The starting design is a nanobody directed at a cupin type-2 domain-containing protein from the Terrabacteria group.

Target sequence: MHREELMSTPQSWAGIVRTPPGSASGWHHHGEYDSYIYGISGKTRLEFGPGGKESLEGEPGDVLYIPKGIVHRELALGSEEGAAFLVRVGKGEPVINVDGPDE

Starting nanobody: DVQLVESGGGVVQPGGSLRLSCVASGYTLSNSIVGWYRQAPGKEREKVAHILIIGSTFYADSAKGRFTISRDESKNTVYLQMNSLRPEDTAAYYCRALALYEMAQYWGQGTLVTVSS

Structure prediction before any mutation:
């Protein structure tokens, strides 16, 4: 996963995130950041909730929202590189890895 | 209870037109990103069009110039006007409402469109 910062303020970060096809993140949350994700290319599945059983899929043009503290992971679907515009609003450590989904 | 119900599918000849409707109950569609998707037999489901909360629209290349997505807030309904239909448009068509802040999505049960000569 490659991040390109476009803008940063004391309360926010905005950038382009590129994800290799077929990759999956580990389980994590963004601490005190709310996150808004606008899909540019590729398909992504977001998994969350108890046992990781809830999901949303994002395609180009979709907006996804991840509230602060919500444990989730992303899966890049299909054979194309994924790209998204990401805005984080908050402070502190932006990525906090955890062992697994919510129980 | 949130329900999305699609209607307006049917059998039509190439070059014909159909208007699909997606009516919601238990949820206000203008509070979500609403999309039309289709799945032909043996193929993956694909997005056809969507309309953002602010009203901006998106169309897949296969639909651009032929299909129009629109919203009627007074009827809590999103439409897909399909013109110049081709056999390749034969599929089950589904409505999806993405409830951004609830991290939730809702799907309809689908309406069948068959384009055959």
């Amino acid at each position: 996963m490659h991040r390109e910062e476009l803008m940063s303020t004391p309360q926010s970060w905005a950038g382009i995130v590129r994800t290799p096809p077929g990759s999956a993140s580990g389980w994590h949350h963004h601490g005190e950041y709310d996150s808004y994700i606008y899909g540019i290319s590729g398909k992504t599945r977001l998994e969350f909730g108890p046992g990781g059983k809830e999901s949303l899929e994002g395609e180009p043009g979709d907006v996804l929202y991840i509230p602060k503290g919500i444990v989730h992971r992303e899966l890049a679907l299909g054979s194309e590189e994924g790209a998204a515009f990401l805005v984080r609003v908050g402070k502190g450590e932006p990525v906090i890895n955890v062992d697994g989904p919510d129980e | 209870d949130v329900q999305l119900v699609e209607s307006g599918g049917g059998v039509v000849q190439p070059g014909g037109s159909l208007r699909l409707s997606c009516v919601a109950s238990g949820y206000t569609l203008s509070n979500s990103i609403v999309g039309w998707y289709r799945q032909a037999p043996g193929k993956e489901r694909e997005k056809v069009a969507h309309i953002l909360i602010i009203g901006s629209t998106f169309y897949a290349d296969s639909a651009k110039g032929r299909f129009t997505i629109s919203r009627d807030e007074s009827k809590n309904t999103v439409y897909l006007q399909m013109n110049s239909l081709r056999p390749e448009d034969t599929a089950a068509y589904y409505c999806r409402a993405l409830a951004l802040y609830e991290m939730a999505q809702y799907w309809g049960q689908g309406t069948l469109v068959t384009v055959s000569s």

Numbering is sequential along each chain, rather than by an antibody scheme. All structures and effects on binding here are a model's predictions, presumably reasonable but not measured.

The nanobody lies across target strands and adjoining loops, mainly through CDR3. Its L98, L100, Y101, M103 and Q105 cover a largely hydrophobic surface that includes target Y36, F48, L56 and V63 through P67. Binder I33 touches target V63, and binder H50 touches target G61. The nanobody's K47 and R96 form salt bridges with target D62 and hydrogen-bond to the target backbone at P60 and E57, respectively.

## Step 1: position 100

What does L100->K do in CDR3? The predicted effect is strongly negative, and the model cannot place the binder reliably. The leucine rests on target V63, L64 and Y65, where burying a charged lysine is probably costly.

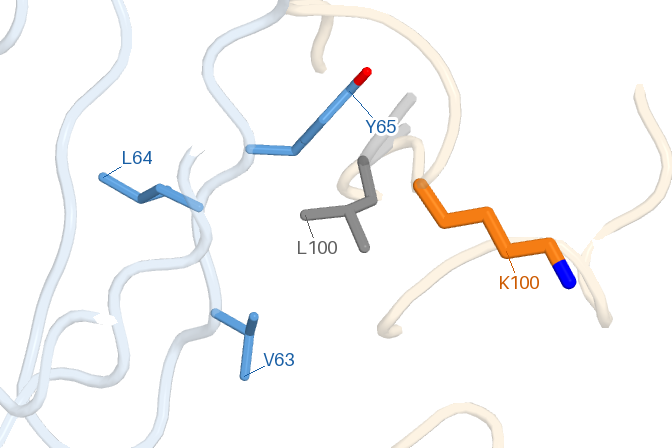
L100->K beside target V63, L64 and Y65, with the old side chain gray, the new one orange and target residues blue. The close-ups each come from a single predicted structure, whose polar contacts are dashed; some don't hold up in repeat predictions, and the text doesn't count them.

## Step 2: position 53

How does I53->P in CDR2 compare? It ranks about the same and is not kept. Neither residue touches the target consistently, which may explain why even a rigid proline is tolerated.

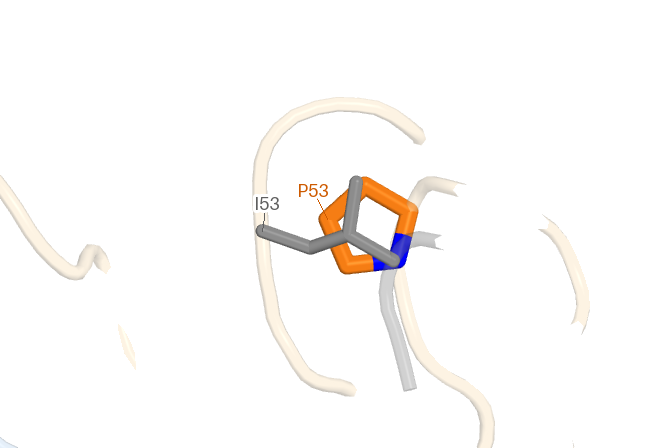
I53->P, with no target residue near enough to draw.

## Step 3: positions 100, 101 and 105

What follows from L100->F/Y101->L/Q105->D? The variant ranks far worse, with no dependable binding mode. It alters the side chains facing target V63 through Y65, Y36 and L56 all at once, so no single mutation can be blamed.

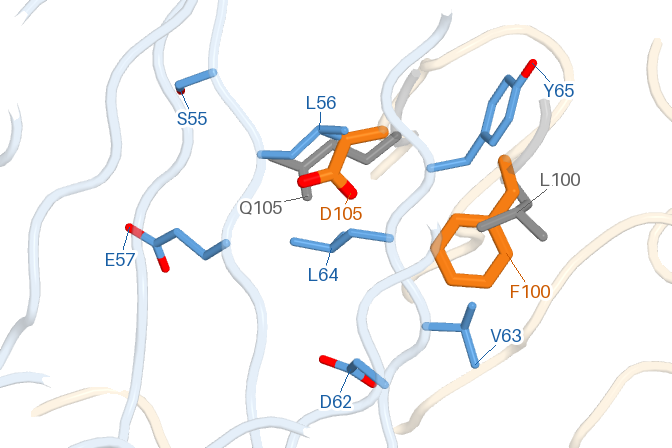
L100->F and Q105->D, overlaid on the earlier pose, near target L56 and V63 through Y65.

## Step 4: positions 33, 98 and 100

How does I33->K/L98->V/L100->Y fare? It is computed to be very unfavorable, and its placement is uncertain. A charge beside target V63, a shorter reach toward target L56 and L64, or the added hydroxyl could each disturb the hydrophobic contact.

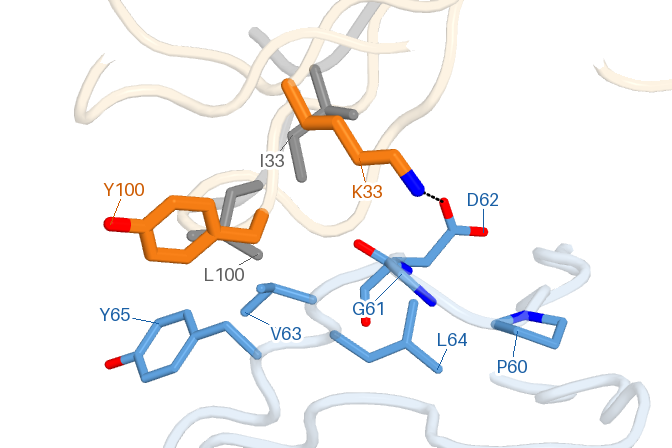
L100->Y and I33->K near target D62, V63, L64 and Y65.

## Step 5: positions 52, 101 and 103

And L52->P/Y101->I/M103->F? This is far inferior by the score and yields no trustworthy complex. Binder L52 has no regular contact to lose, but the ring facing target Y36 and Y65 disappears, and a stiff ring replaces the methionine against target F48, I66 and P67. Any of the mutations could contribute.

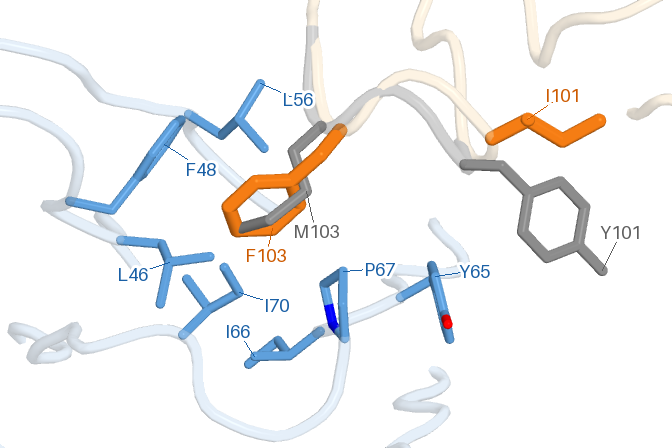
M103->F and Y101->I near target F48, Y65, I66 and P67.

## Step 6: positions 57, 99 and 101

What comes of T57->A/A99->G/Y101->F? It ranks worse. Binder positions 57 and 99 stay off the interface, while F101 loses target Y36 and only grazes Y65. Binder L100 also loses target L64, though binder L98 gains target D62. The missing hydroxyl or a looser, glycine-containing loop might be responsible.

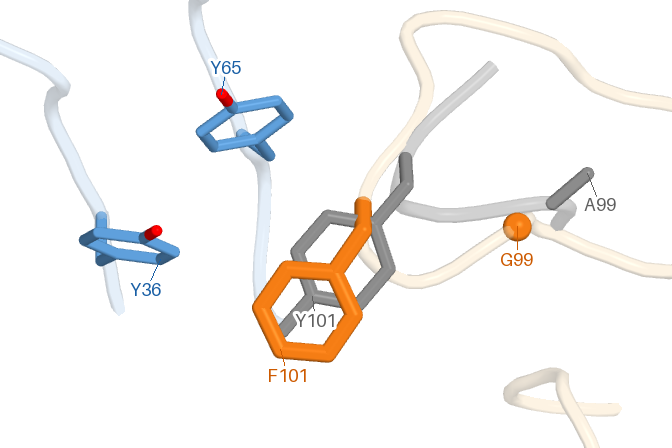
Y101->F and A99->G with target Y36 and Y65.

## Step 7: positions 98, 100 and 101

What is the effect of L98->I/L100->F/Y101->W? The predicted effect is positive, and this becomes the best design so far. Binder I98 keeps target L64 but gives up L56. F100 retains target V63, L64 and Y65 and adds Y36, while W101 still meets both target tyrosines. Broader rings plausibly cover this patch better, but the credit belongs to the set: F100 also appears in step 3.

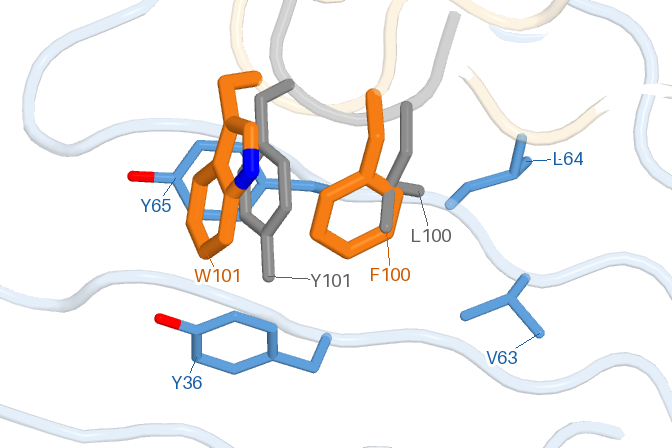
L100->F and Y101->W with target Y36, V63, L64 and Y65.

## Step 8: positions 33, 96 and 100

On this new base, what does I33->L/R96->H/F100->R do? It ranks much worse, with no settled pose. It reshapes the contact with target V63, removes the arginine paired with target D62, and brings charge to the hydrophobic patch. Either of the last two could be costly.

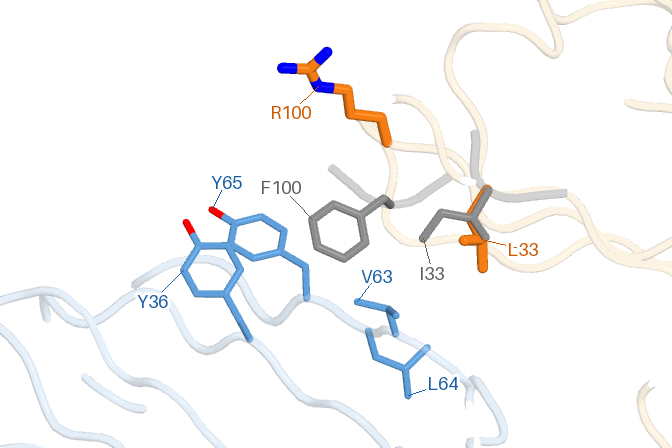
F100->R and I33->L, overlaid on the earlier pose, near target Y36 and V63 through Y65.

## Step 9: position 103

How about M103->I alone? The change is computed to be highly unfavorable, leaving the binder's position unresolved. In the best design so far, the methionine nestles among target F48, I66, P67 and I70. Isoleucine is hydrophobic too, but its shorter, branched shape probably fits poorly.

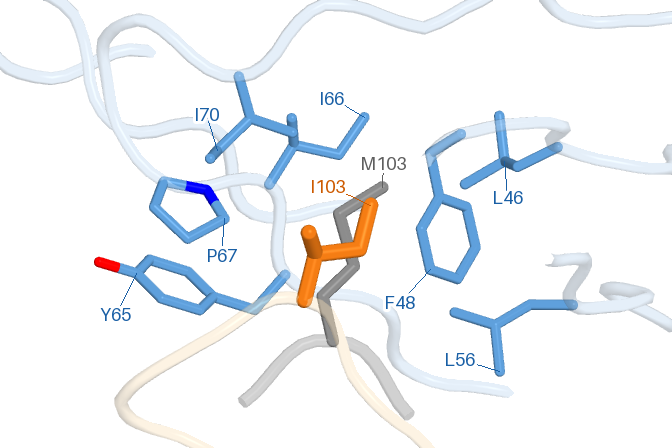
M103->I near target F48, I66, P67 and I70.

## Step 10: position 105

What happens with Q105->G? The predicted effect is sharply negative, and no convincing complex emerges. The glutamine lies against target L56 and now also hydrogen-bonds to the backbone of target S55. Glycine has no side chain for either role and may loosen the loop.

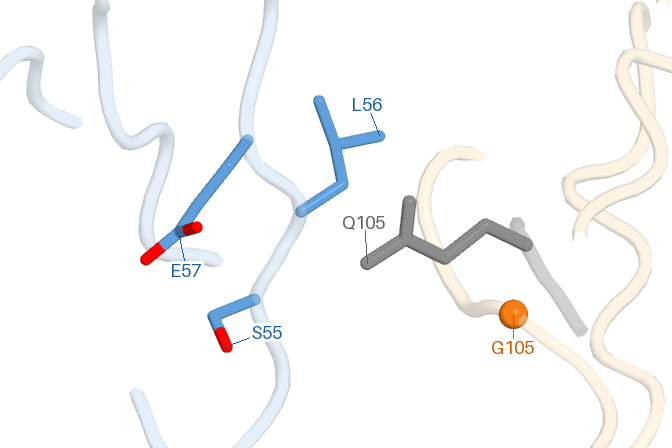
Q105->G near target S55, L56 and E57.

## Step 11: positions 33, 96 and 104

Where does I33->Y/R96->G/A104->V land? It is much inferior by the score, without a reliable pose. Losing the arginine's links to target D62 and E57 is a plausible cause, though the added bulk near target V63 and L56 may also matter.

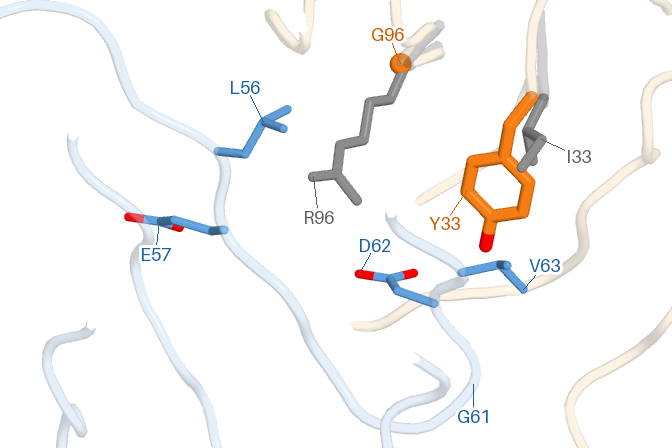
R96->G and I33->Y, overlaid on the earlier pose, near target E57, D62 and V63.

## Step 12: position 58

What does F58->G change in CDR2? The predicted effect is about neutral, and F58 stays. Neither residue holds a lasting contact in this design. A new hydrogen bond from binder Q105 to target E57 brings no evident advantage.

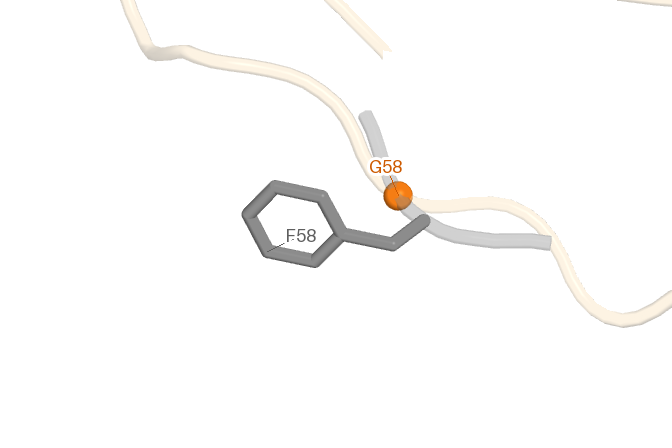
F58->G, with no target residue within drawing range.

## Step 13: positions 98, 100 and 103

How does I98->P/F100->L/M103->L rank? It ranks far worse, and the model is unsure where it sits. Proline constrains the loop beside target L64, and the leucines replace side chains reaching target Y36 and F48. Their separate effects cannot be read here.

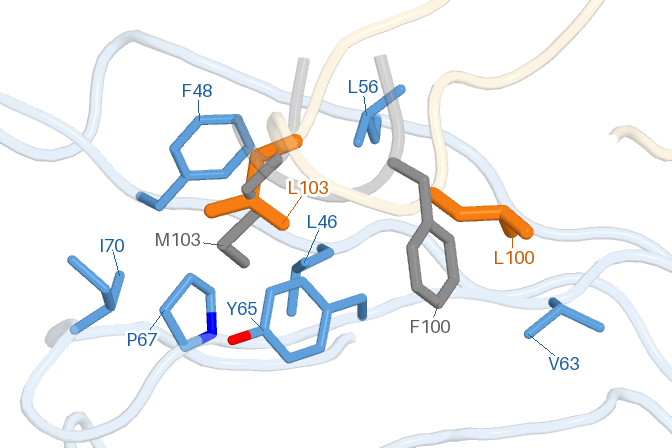
M103->L and F100->L near target F48, V63, Y65 and P67.

## Step 14: position 105

What about Q105->E? It is computed to be unfavorable. Glutamate keeps the contact with target L56 but loses the hydrogen bond to the S55 backbone, probably because it lacks glutamine's donor group. A new bond from binder H50 to the backbone of target G61 does not compensate.

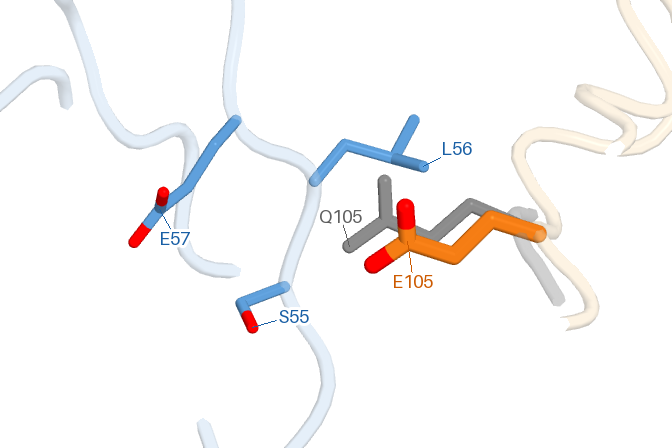
Q105->E with target S55, L56 and E57.

## Step 15: position 105

How does Q105->R compare? It ranks far worse, with no credible placement. Arginine can donate hydrogen bonds, so that ability alone is evidently not enough. The space by target S55 and L56 seems to suit glutamine's length and neutral amide together.

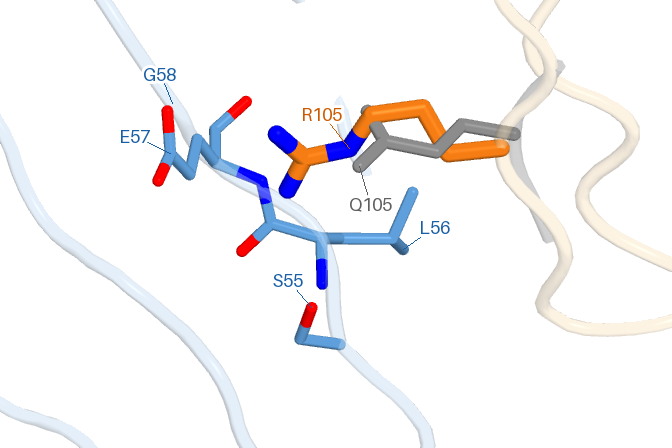
Q105->R, overlaid on the earlier pose, near target S55 through G58.

## Step 16: position 100

What results from F100->W? The predicted effect is heavily negative, and the pose becomes uncertain. Phenylalanine already spans target Y36 and V63 through Y65, and the larger indole may not fit that space.

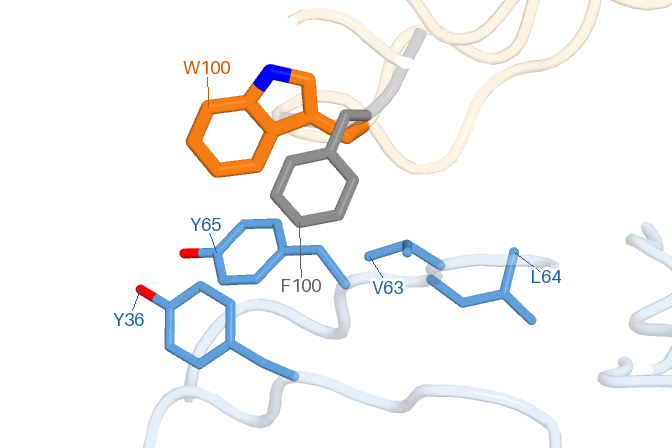
F100->W near target Y36, V63, L64 and Y65.

## Step 17: position 103

What does M103->L do on its own? It is inferior by the score, though less so than isoleucine. Leucine keeps target F48 and P67 but trades I66 and I70 for L46 and L56. Methionine's flexible, unbranched chain apparently follows this surface better than either.

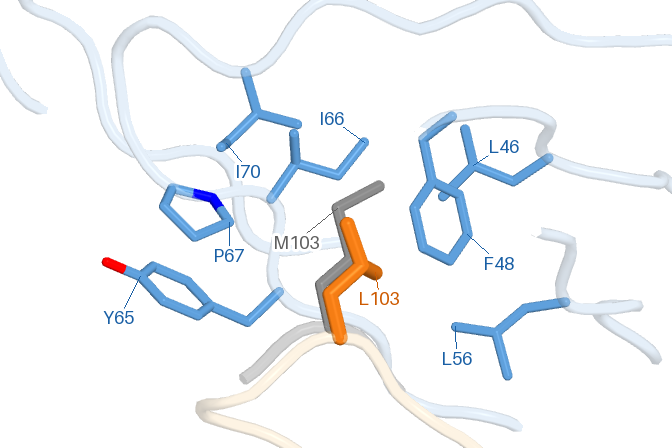
M103->L with target L46, F48, L56, I66, P67 and I70.

## Step 18: position 52

What is the result of L52->Y in CDR2? It ranks better and is carried forward. The leucine only brushes target V63, whereas tyrosine rests against it and hydrogen-bonds to the backbone of target G61. Binder F58 also settles onto target P60 and G61. A ring with a polar tip appears to suit this mix of hydrophobic side chain and exposed backbone.

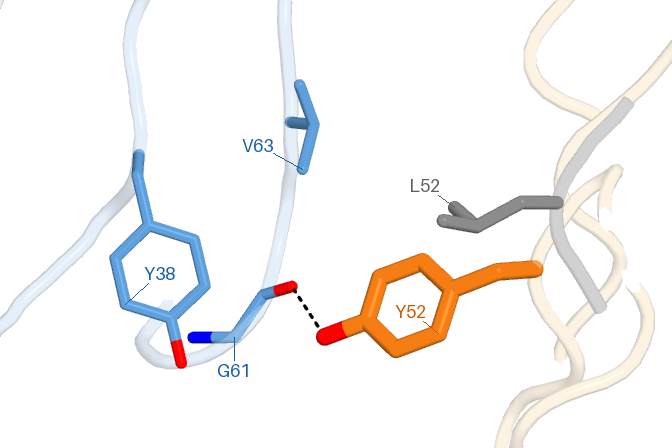
L52->Y with target Y38, G61 and V63.

## Step 19: positions 98, 100 and 101

How does I98->G/F100->R/W101->Y fare? It is computed to be very unfavorable, with no well-defined pose. It removes the side chain against target L64, shrinks the ring by target Y36 and Y65, and introduces charge at binder position 100. That charge echoes steps 1 and 8 but is not isolated here.

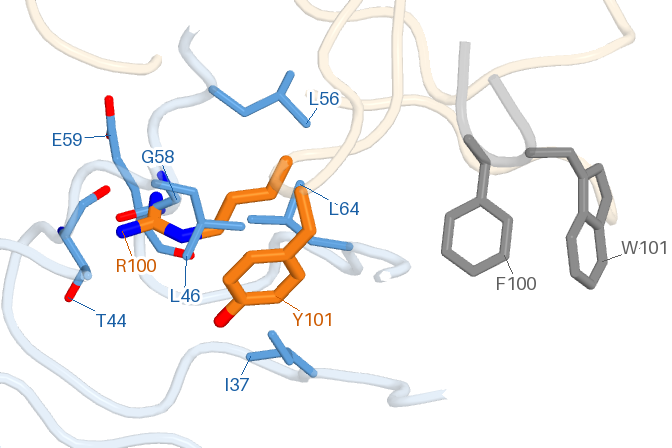
F100->R and W101->Y, overlaid on the earlier pose, with target L46, L56 and L64 among the residues drawn.

## The resulting design

The best design overall comes from step 18 and carries L52->Y/L98->I/L100->F/Y101->W. It ranks far better than the start, and its interface is predicted with confidence.

Final sequence: DVQLVESGGGVVQPGGSLRLSCVASGYTLSNSIVGWYRQAPGKEREKVAHIYIIGSTFYADSAKGRFTISRDESKNTVYLQMNSLRPEDTAAYYCRAIAFWEMAQYWGQGTLVTVSS

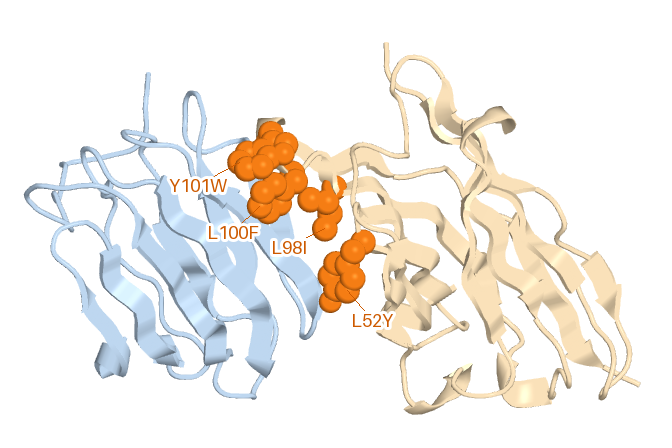
The final complex, with the target pale blue, the binder pale orange and the mutated side chains as orange spheres.

The predictions favor close hydrophobic coverage of target Y36 and V63 through Y65, supplied by binder I98, F100 and W101 together, with I33 alongside. They prefer a flexible methionine at binder position 103, against target F48, L56, I66, P67 and I70.

Around that core, they favor glutamine at binder position 105 for the target S55 backbone and tyrosine at 52 for target G61 and V63, with binder H50 and F58 nearby. Binder K47 and R96 pair with target D62 and seem worth keeping, although neither is tested alone.

The predictions argue against charge or tryptophan at binder position 100, branched side chains at 103, and glycine or charge at 105. Greater size or hydrophobicity alone is not enough: this target appears to need a close match in shape.